# Editing a minibinder against an Erythrobacter Rossmann fold protein

The target is a Rossmann fold domain-containing protein from Erythrobacter sp.

Target sequence: MALAQYQVSELPESPLEASAAFFAEHLDAARSVACGGDLLIILPSAGPDHAEWRQAVARDMARDAAPSRVNVIGAGDQAQKETLIRYLADAKGVTGHYSQTND

Starting binder: SKYRLTEKDLDFFDKFRVGDFSDFANNIVDLRLAAGEELSDDVLKLAKSDVLKGKPSKKAKKEFIKKFNA

Computed backbone of the complex, before any changes:
Amino acid sequence: MALAQYQVSELPESPLEASAAFFAEHLDAARSVACGGDLLIILPSAGPDHAEWRQAVARDMARDAAPSRVNVIGAGDQAQKETLIRYLADAKGVTGHYSQTND
Amino acid sequence: SKYRLTEKDLDFFDKFRVGDFSDFANNIVDLRLAAGEELSDDVLKLAKSDVLKGKPSKKAKKEFIKKFNA
Repeated sequence: MALAQYQVSELPESPLEASAAFFAEHLDAARSVACGGDLLIILPSAGPDHAEWRQAVARDMARDAAPSRVNVIGAGDQAQKETLIRYLADAKGVTGHYSQTND
Repeated sequence: SKYRLTEKDLDFFDKFRVGDFSDFANNIVDLRLAAGEELSDDVLKLAKSDVLKGKPSKKAKKEFIKKFNA
């Protein structure tokens, strides 16, 4: 199956506000896409204080959508973002994973 | 299995990984079980073993991949 992309252009800077905004504004739409096949959720690059909620989103959505793969990336650098997208499209054993570009 | 890992995935995790390889290993084992697949006792035991915790050797990561794909 082709890898669908769900891109989020902006999130609040604090982890609490960012996660609340993601769940309120994006969760239902992302779950609908994952019902149709493998999904990559693309979030803005963020510091390590965001890693836990982002990892939880990846893990929980992948479990909910199995056998569809669901992964999350924090995308800063455009070249690294494109590398991650190409890699994750073909990485059939990689699901429930959060990765970030090295900005 | 639908879920296969490769040694390319080790390079990916070294470059872009957020978090511990042990957490990743346990997570993908749990997700295969959630998808209704059966896994060998060897891979289930290895995923929870101390050899994957902290900064596991490349050899330990390769052994996990081998058993995960078996």

All structures and changes in binding described here come from computation, not measurement.

## Candidate 1: N27H and L31Q

Both edits fall in the binder's second helix. Asn27 rests against target Arg59 and hydrogen-bonds to the Gly96 backbone, while Leu31 packs against target Ala62, Arg63 and Thr95.

Predicted affinity falls, and no reliable pose emerges. Polar glutamine may suit leucine's niche poorly, but either edit could be responsible. The starting design remains the template.

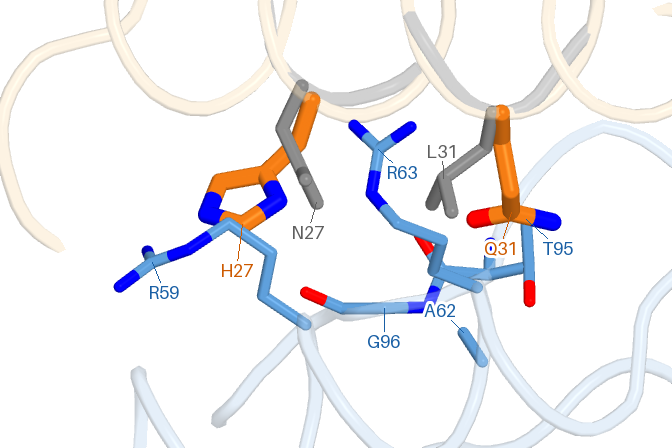
N27H and L31Q overlaid on the earlier pose near target Arg59, Ala62, Arg63 and Thr95, with old side chains gray, new ones orange and target residues blue. Here and below, any dashes link polar atoms that lie close in one sampled model; the discussion ignores those that don't recur across predictions.

## Candidate 2: F16Y and L31I

Phe16, in the binder's first helix, touches target Gln80 and Leu84 and makes a backbone hydrogen bond with Gln100. It gains a hydroxyl, while Leu31, against target Ala62, Arg63 and Thr95, becomes isoleucine.

Predicted affinity rises sharply, and both edits enter the template. Each new residue keeps its predecessor's partners, so the contacts do not explain the gain.

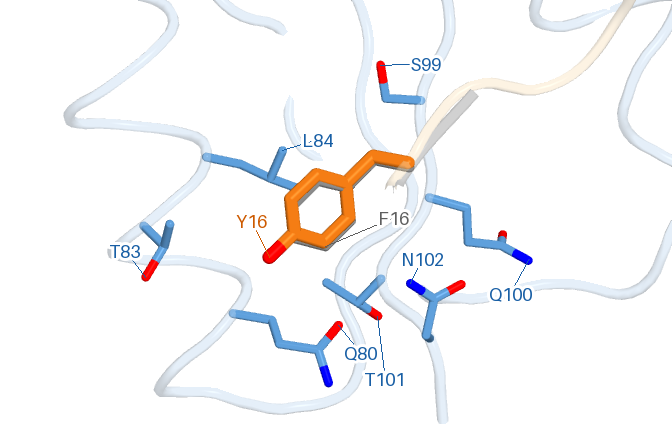
F16Y beside target Gln80, Leu84 and Gln100.

## Candidate 3: Y16F and D50E

Binder Tyr16, which meets target Gln80, Leu84 and Gln100, reverts to phenylalanine. Asp50, in a binder loop with no lasting target contact, becomes glutamate.

The candidate ranks about level with the template, which stays. Phe16 keeps the same partners, and Glu50 finds no steady one. The hydroxyl seems dispensable, pointing to L31I as the likelier source of the earlier gain, although D50E clouds the comparison.

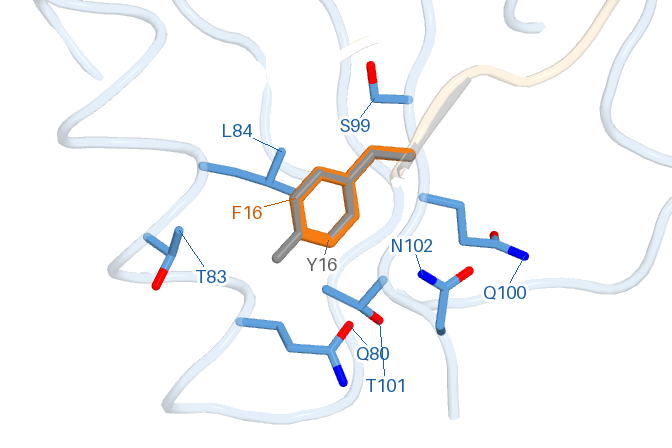
Y16F beside target Gln80, Leu84 and Gln100.

## Candidate 4: V18A and N27K

Val18, in the loop after the binder's first helix, packs against target Tyr98 and Ser99 and hydrogen-bonds through its backbone to Gln55. Binder Asn27 contacts target Arg59 and Gly96.

By the model, this candidate is far less likely to bind, and it is dropped. Its pose is uncertain. Alanine offers less packing surface and lysine could repel target Arg59, but their effects cannot be separated.

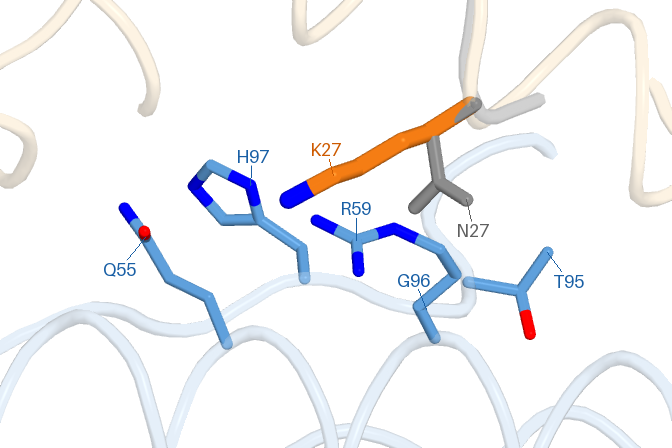
N27K overlaid on the earlier pose near target Arg59 and Gly96.

## Candidate 5: D30W

Asp30, in the binder's second helix, only grazes target Arg63 in the template. The edit substitutes a large aromatic ring.

The candidate ranks worse and is set aside. Trp30 does pack against the arginine, but that contact may be worth less than a negative charge near it.

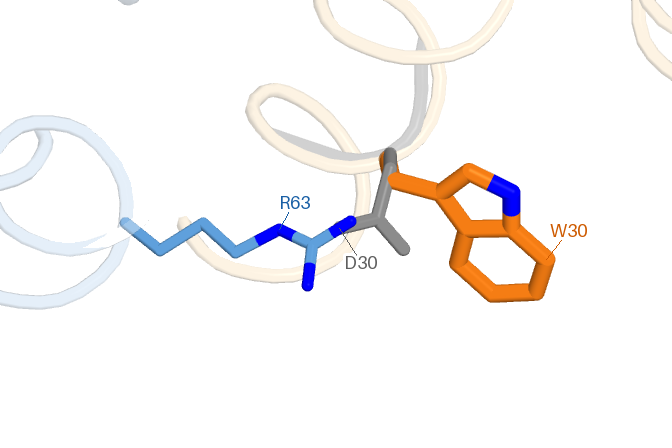
D30W next to target Arg63.

## Candidate 6: K2E

Lys2, in the binder's opening loop, forms a salt bridge with target Asp38, leans on Pro67 and hydrogen-bonds to that proline's backbone.

Reversing the charge lowers predicted affinity, so the template keeps lysine. Glu2 loses these contacts and merely brushes target Lys92. Glutamate cannot donate the hydrogen bond and is probably repelled by Asp38.

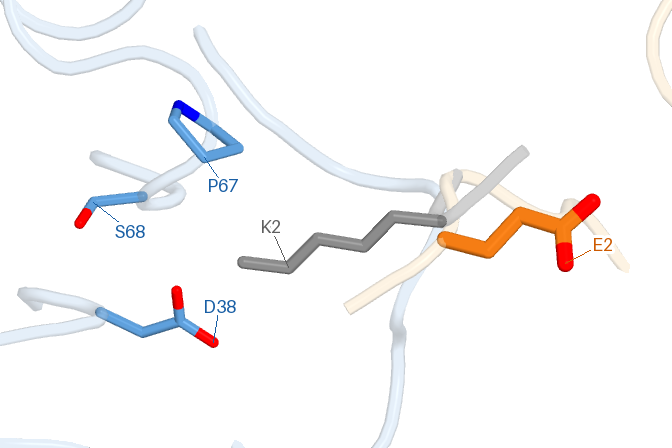
K2E near target Asp38 and Pro67.

## Candidate 7: Y16L and D30Y

Leucine replaces binder Tyr16, which contacts target Gln80, Leu84 and Gln100. Tyrosine replaces binder Asp30, at the edge of target Arg63.

Predicted affinity falls steeply, and neither edit is kept. Leu16 hardly reaches target Ser99, while Tyr30 packs against Arg63. Binder Lys15 loses its backbone bond to target Asn102, and binder Phe24 shifts from target His97 to Val94. Loosened contacts around position 16 and the lost charge at 30 may both contribute.

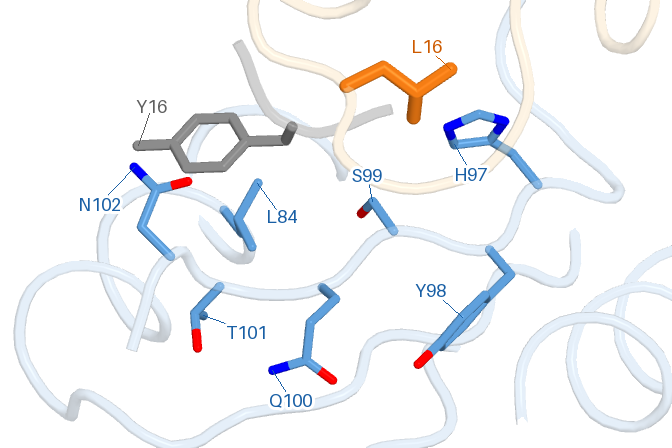
Y16L near target Leu84, Ser99 and Gln100.

## Candidate 8: Y16E

Binder Tyr16 now changes alone, giving up the ring that lies against target Gln80 and Leu84 for an acidic side chain.

Predicted affinity holds roughly steady, and the template is unchanged. Glu16 hydrogen-bonds to target His97 and packs against it and Ser99. These contacts may offset the loss of tyrosine's own and of the binder's backbone bonds to target Asn102 and Gln55. A ring is apparently not essential here.

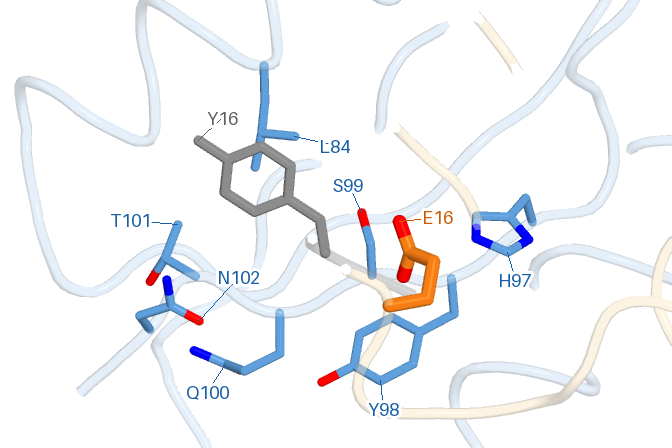
Y16E near target Leu84, His97 and Ser99.

## Candidate 9: D9N

Asp9, in the binder's first helix, hydrogen-bonds to target Tyr87 and touches Val94. Asparagine has a similar shape but no charge.

The two designs rank about equally, so Asp9 stays. Asn9 preserves both contacts and also packs against Tyr87, though binder Phe12 leaves target His97. A compact hydrogen-bonding group seems to matter more than charge.

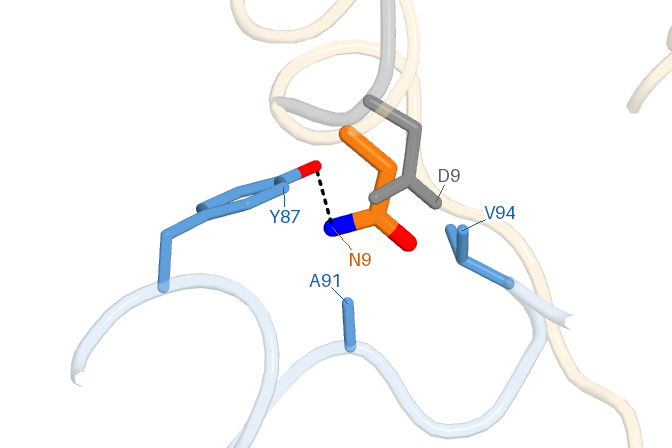
D9N beside target Tyr87 and Val94.

## Candidate 10: R17V

Arg17, in the loop following the binder's first helix, makes only glancing contact with target His97. Valine is shorter and uncharged.

By the model, the candidate is more likely to bind, and it becomes the template. Val17 packs against His97, and new backbone bonds join binder Val18 to target Tyr98 and binder Lys8 to target Tyr87. Binder Lys2 loses its salt bridge and hydrogen bond, and Phe12 its contact with target His97. Removing the long arginine may let the loop settle against the target's strand.

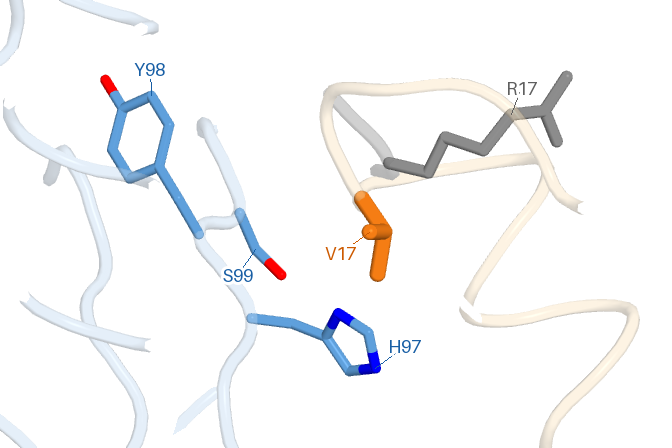
R17V beside target His97, Tyr98 and Ser99.

## Candidate 11: D30W

This edit returns on the updated template, where binder Asp30 forms a salt bridge with target Arg63.

Predicted affinity falls again, and aspartate is retained. Trp30 lies against Arg63 but cannot pair with its charge, which supports the idea that a small acid suits this spot better than a ring.

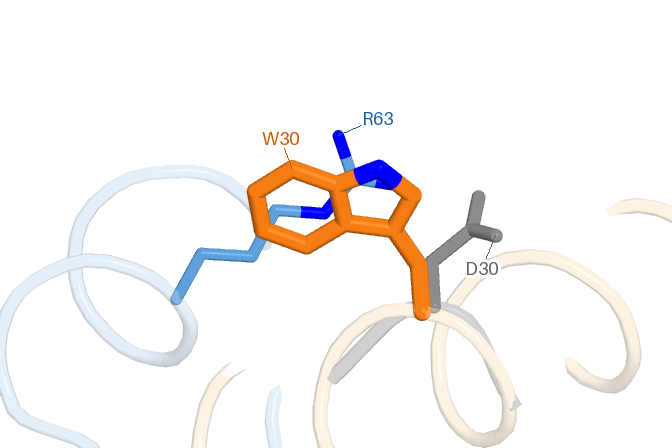
D30W alongside target Arg63.

## Candidate 12: D9W

Binder Asp9 hydrogen-bonds to target Tyr87 through both side chain and backbone, and touches Val94. The edit makes it a tryptophan.

This candidate ranks worse and goes no further. Trp9 keeps the Val94 contact and hydrogen-bonds to target His97, but the bonds to Tyr87 disappear, including that of binder Lys8. Binder Lys2 regains its polar contacts. Given that asparagine is tolerated, the likely cost is bulk disrupting the bonding at Tyr87.

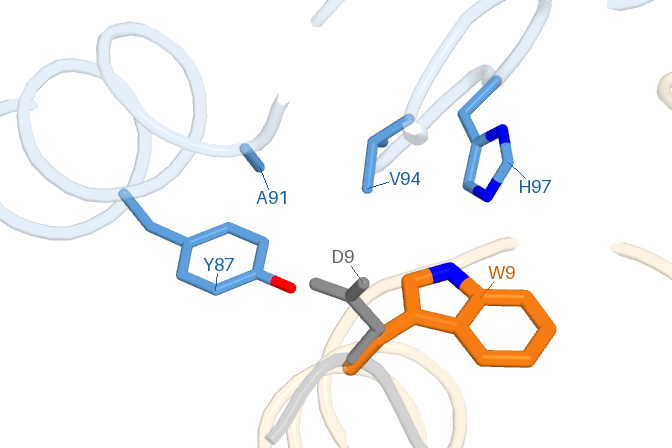
D9W among target Tyr87, Val94 and His97.

## Candidate 13: R4Y

Arg4, in the binder's opening loop, shares a backbone hydrogen bond with target Gly93.

With tyrosine there, predicted affinity is essentially unchanged, and the template stands. Tyr4 makes the same bond, and binder Lys2 recovers its bonds to target Asp38 and Pro67. Because position 4 engages through its backbone, its side chain probably matters little.

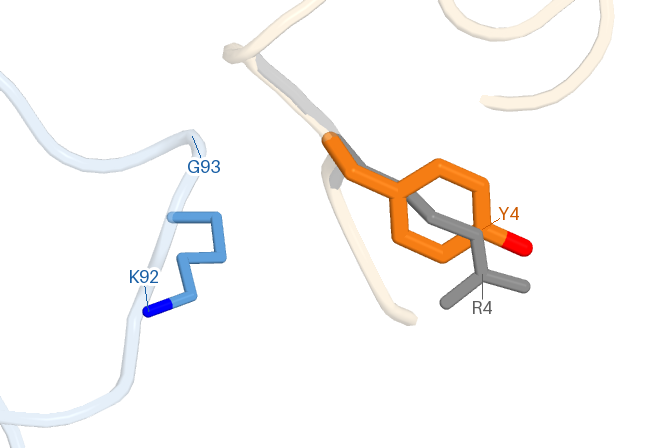
R4Y near target Lys92 and Gly93.

## Candidate 14: Y16S

In this template, binder Tyr16 packs against target Leu84 and pairs backbones with Gln100. Serine is much smaller.

The model makes binding less likely, so tyrosine remains. Ser16 only skims target His97 and Tyr98. Binder Phe12 gains packing, but backbone bonds to target Tyr87 and Asn102 vanish. Unlike glutamate, serine may be too short to secure substitute contacts.

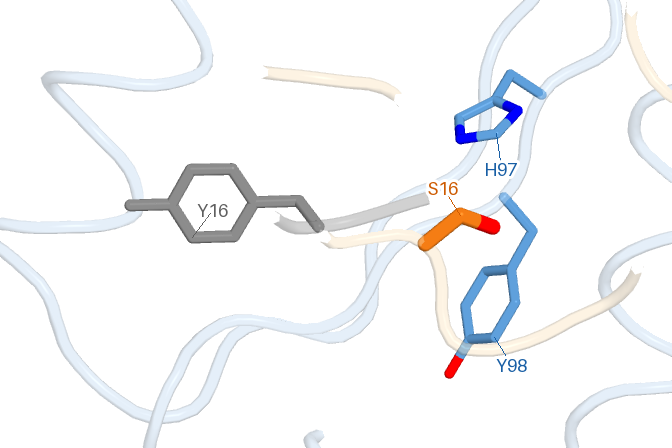
Y16S near target His97 and Tyr98, with the old binder overlaid on the new pose.

## Candidate 15: I31F

Binder Ile31 nestles against target Ala62, Arg63 and Thr95. Phenylalanine is also hydrophobic, but larger.

Predicted affinity falls, and the edit is discarded. Phe31 keeps target Thr95 but trades Ala62 and Arg63 for Ala66, Pro67 and Ser68. The ring seems too big for the niche that isoleucine fills.

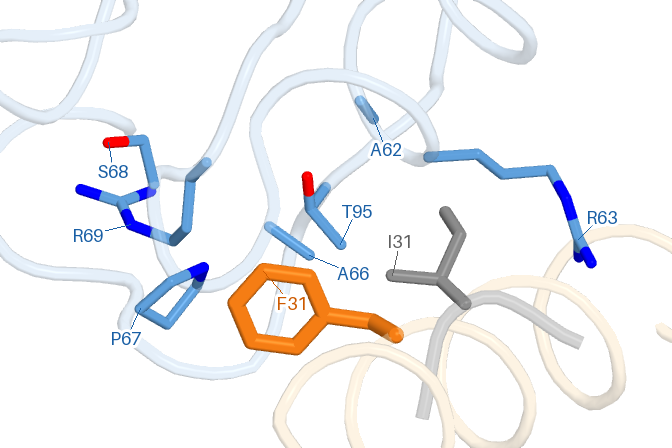
I31F among target Ala62, Arg63, Ala66, Pro67, Ser68 and Thr95.

## Candidate 16: V17G

Binder Val17 packs against target His97. Glycine removes the side chain altogether.

Predicted affinity rises, and the edit is adopted. Gly17 only lightly touches target His97, Tyr98 and Ser99, but binder Phe12 and Val18 now pack against Ser99. Binder Lys2 swaps packing on target Pro67 for a hydrogen bond, and binder Asn27 loses its bond to target Gly96. As with R17V, a smaller residue may help its neighbours approach the strand.

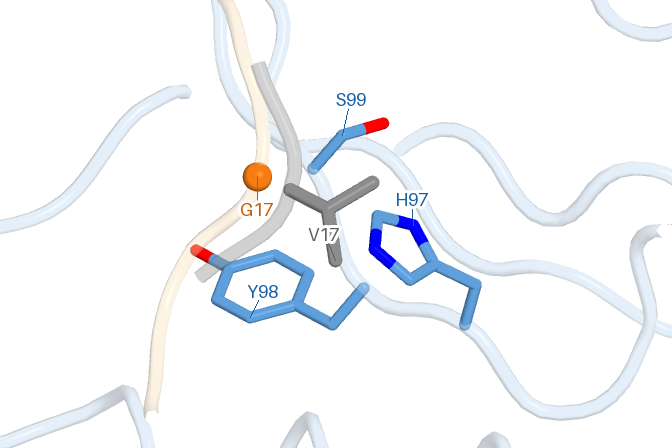
V17G beside target His97, Tyr98 and Ser99.

## The final design

Candidate 16 is the best overall. It differs from the start by F16Y, R17G and L31I, ranks far better, and has a confidently predicted interface.

Final binder: SKYRLTEKDLDFFDKYGVGDFSDFANNIVDIRLAAGEELSDDVLKLAKSDVLKGKPSKKAKKEFIKKFNA

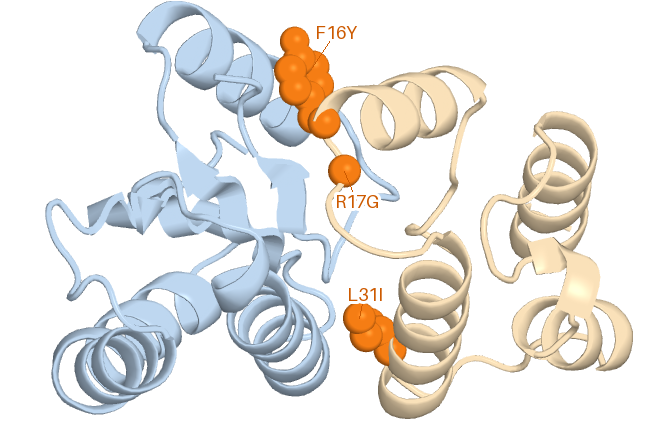
The final complex, with the target pale blue, the binder pale orange and side chains that differ from the start shown as orange spheres.

## What the predictions favor

The modelled interface combines hydrophobic packing with backbone hydrogen bonds. Binder Phe12 covers target Leu84, Tyr87 and Leu88, while binder Phe13 and Phe24 meet target His97, though none of these phenylalanines is varied here. Binder positions 4, 16 and 18 pair backbones with target Gly93, Gln100 and Tyr98.

At binder position 31, the predictions favor a medium-sized aliphatic side chain, with isoleucine the best supported. Position 17 does best with glycine. Position 9 suits aspartate or asparagine, facing target Tyr87. Position 16 accepts tyrosine, phenylalanine or glutamate, probably because each finds solid contacts. Lys2 and Asp30 complement the charges of target Asp38 and Arg63, although their salt bridges come and go.

The predictions argue against an acid at binder position 2, large rings at 9, 30 and 31, and serine at 16. Leucine at 16, alanine at 18, histidine or lysine at 27 and glutamine at 31 appear only in paired edits that rank worse, so they remain suspect without being individually to blame.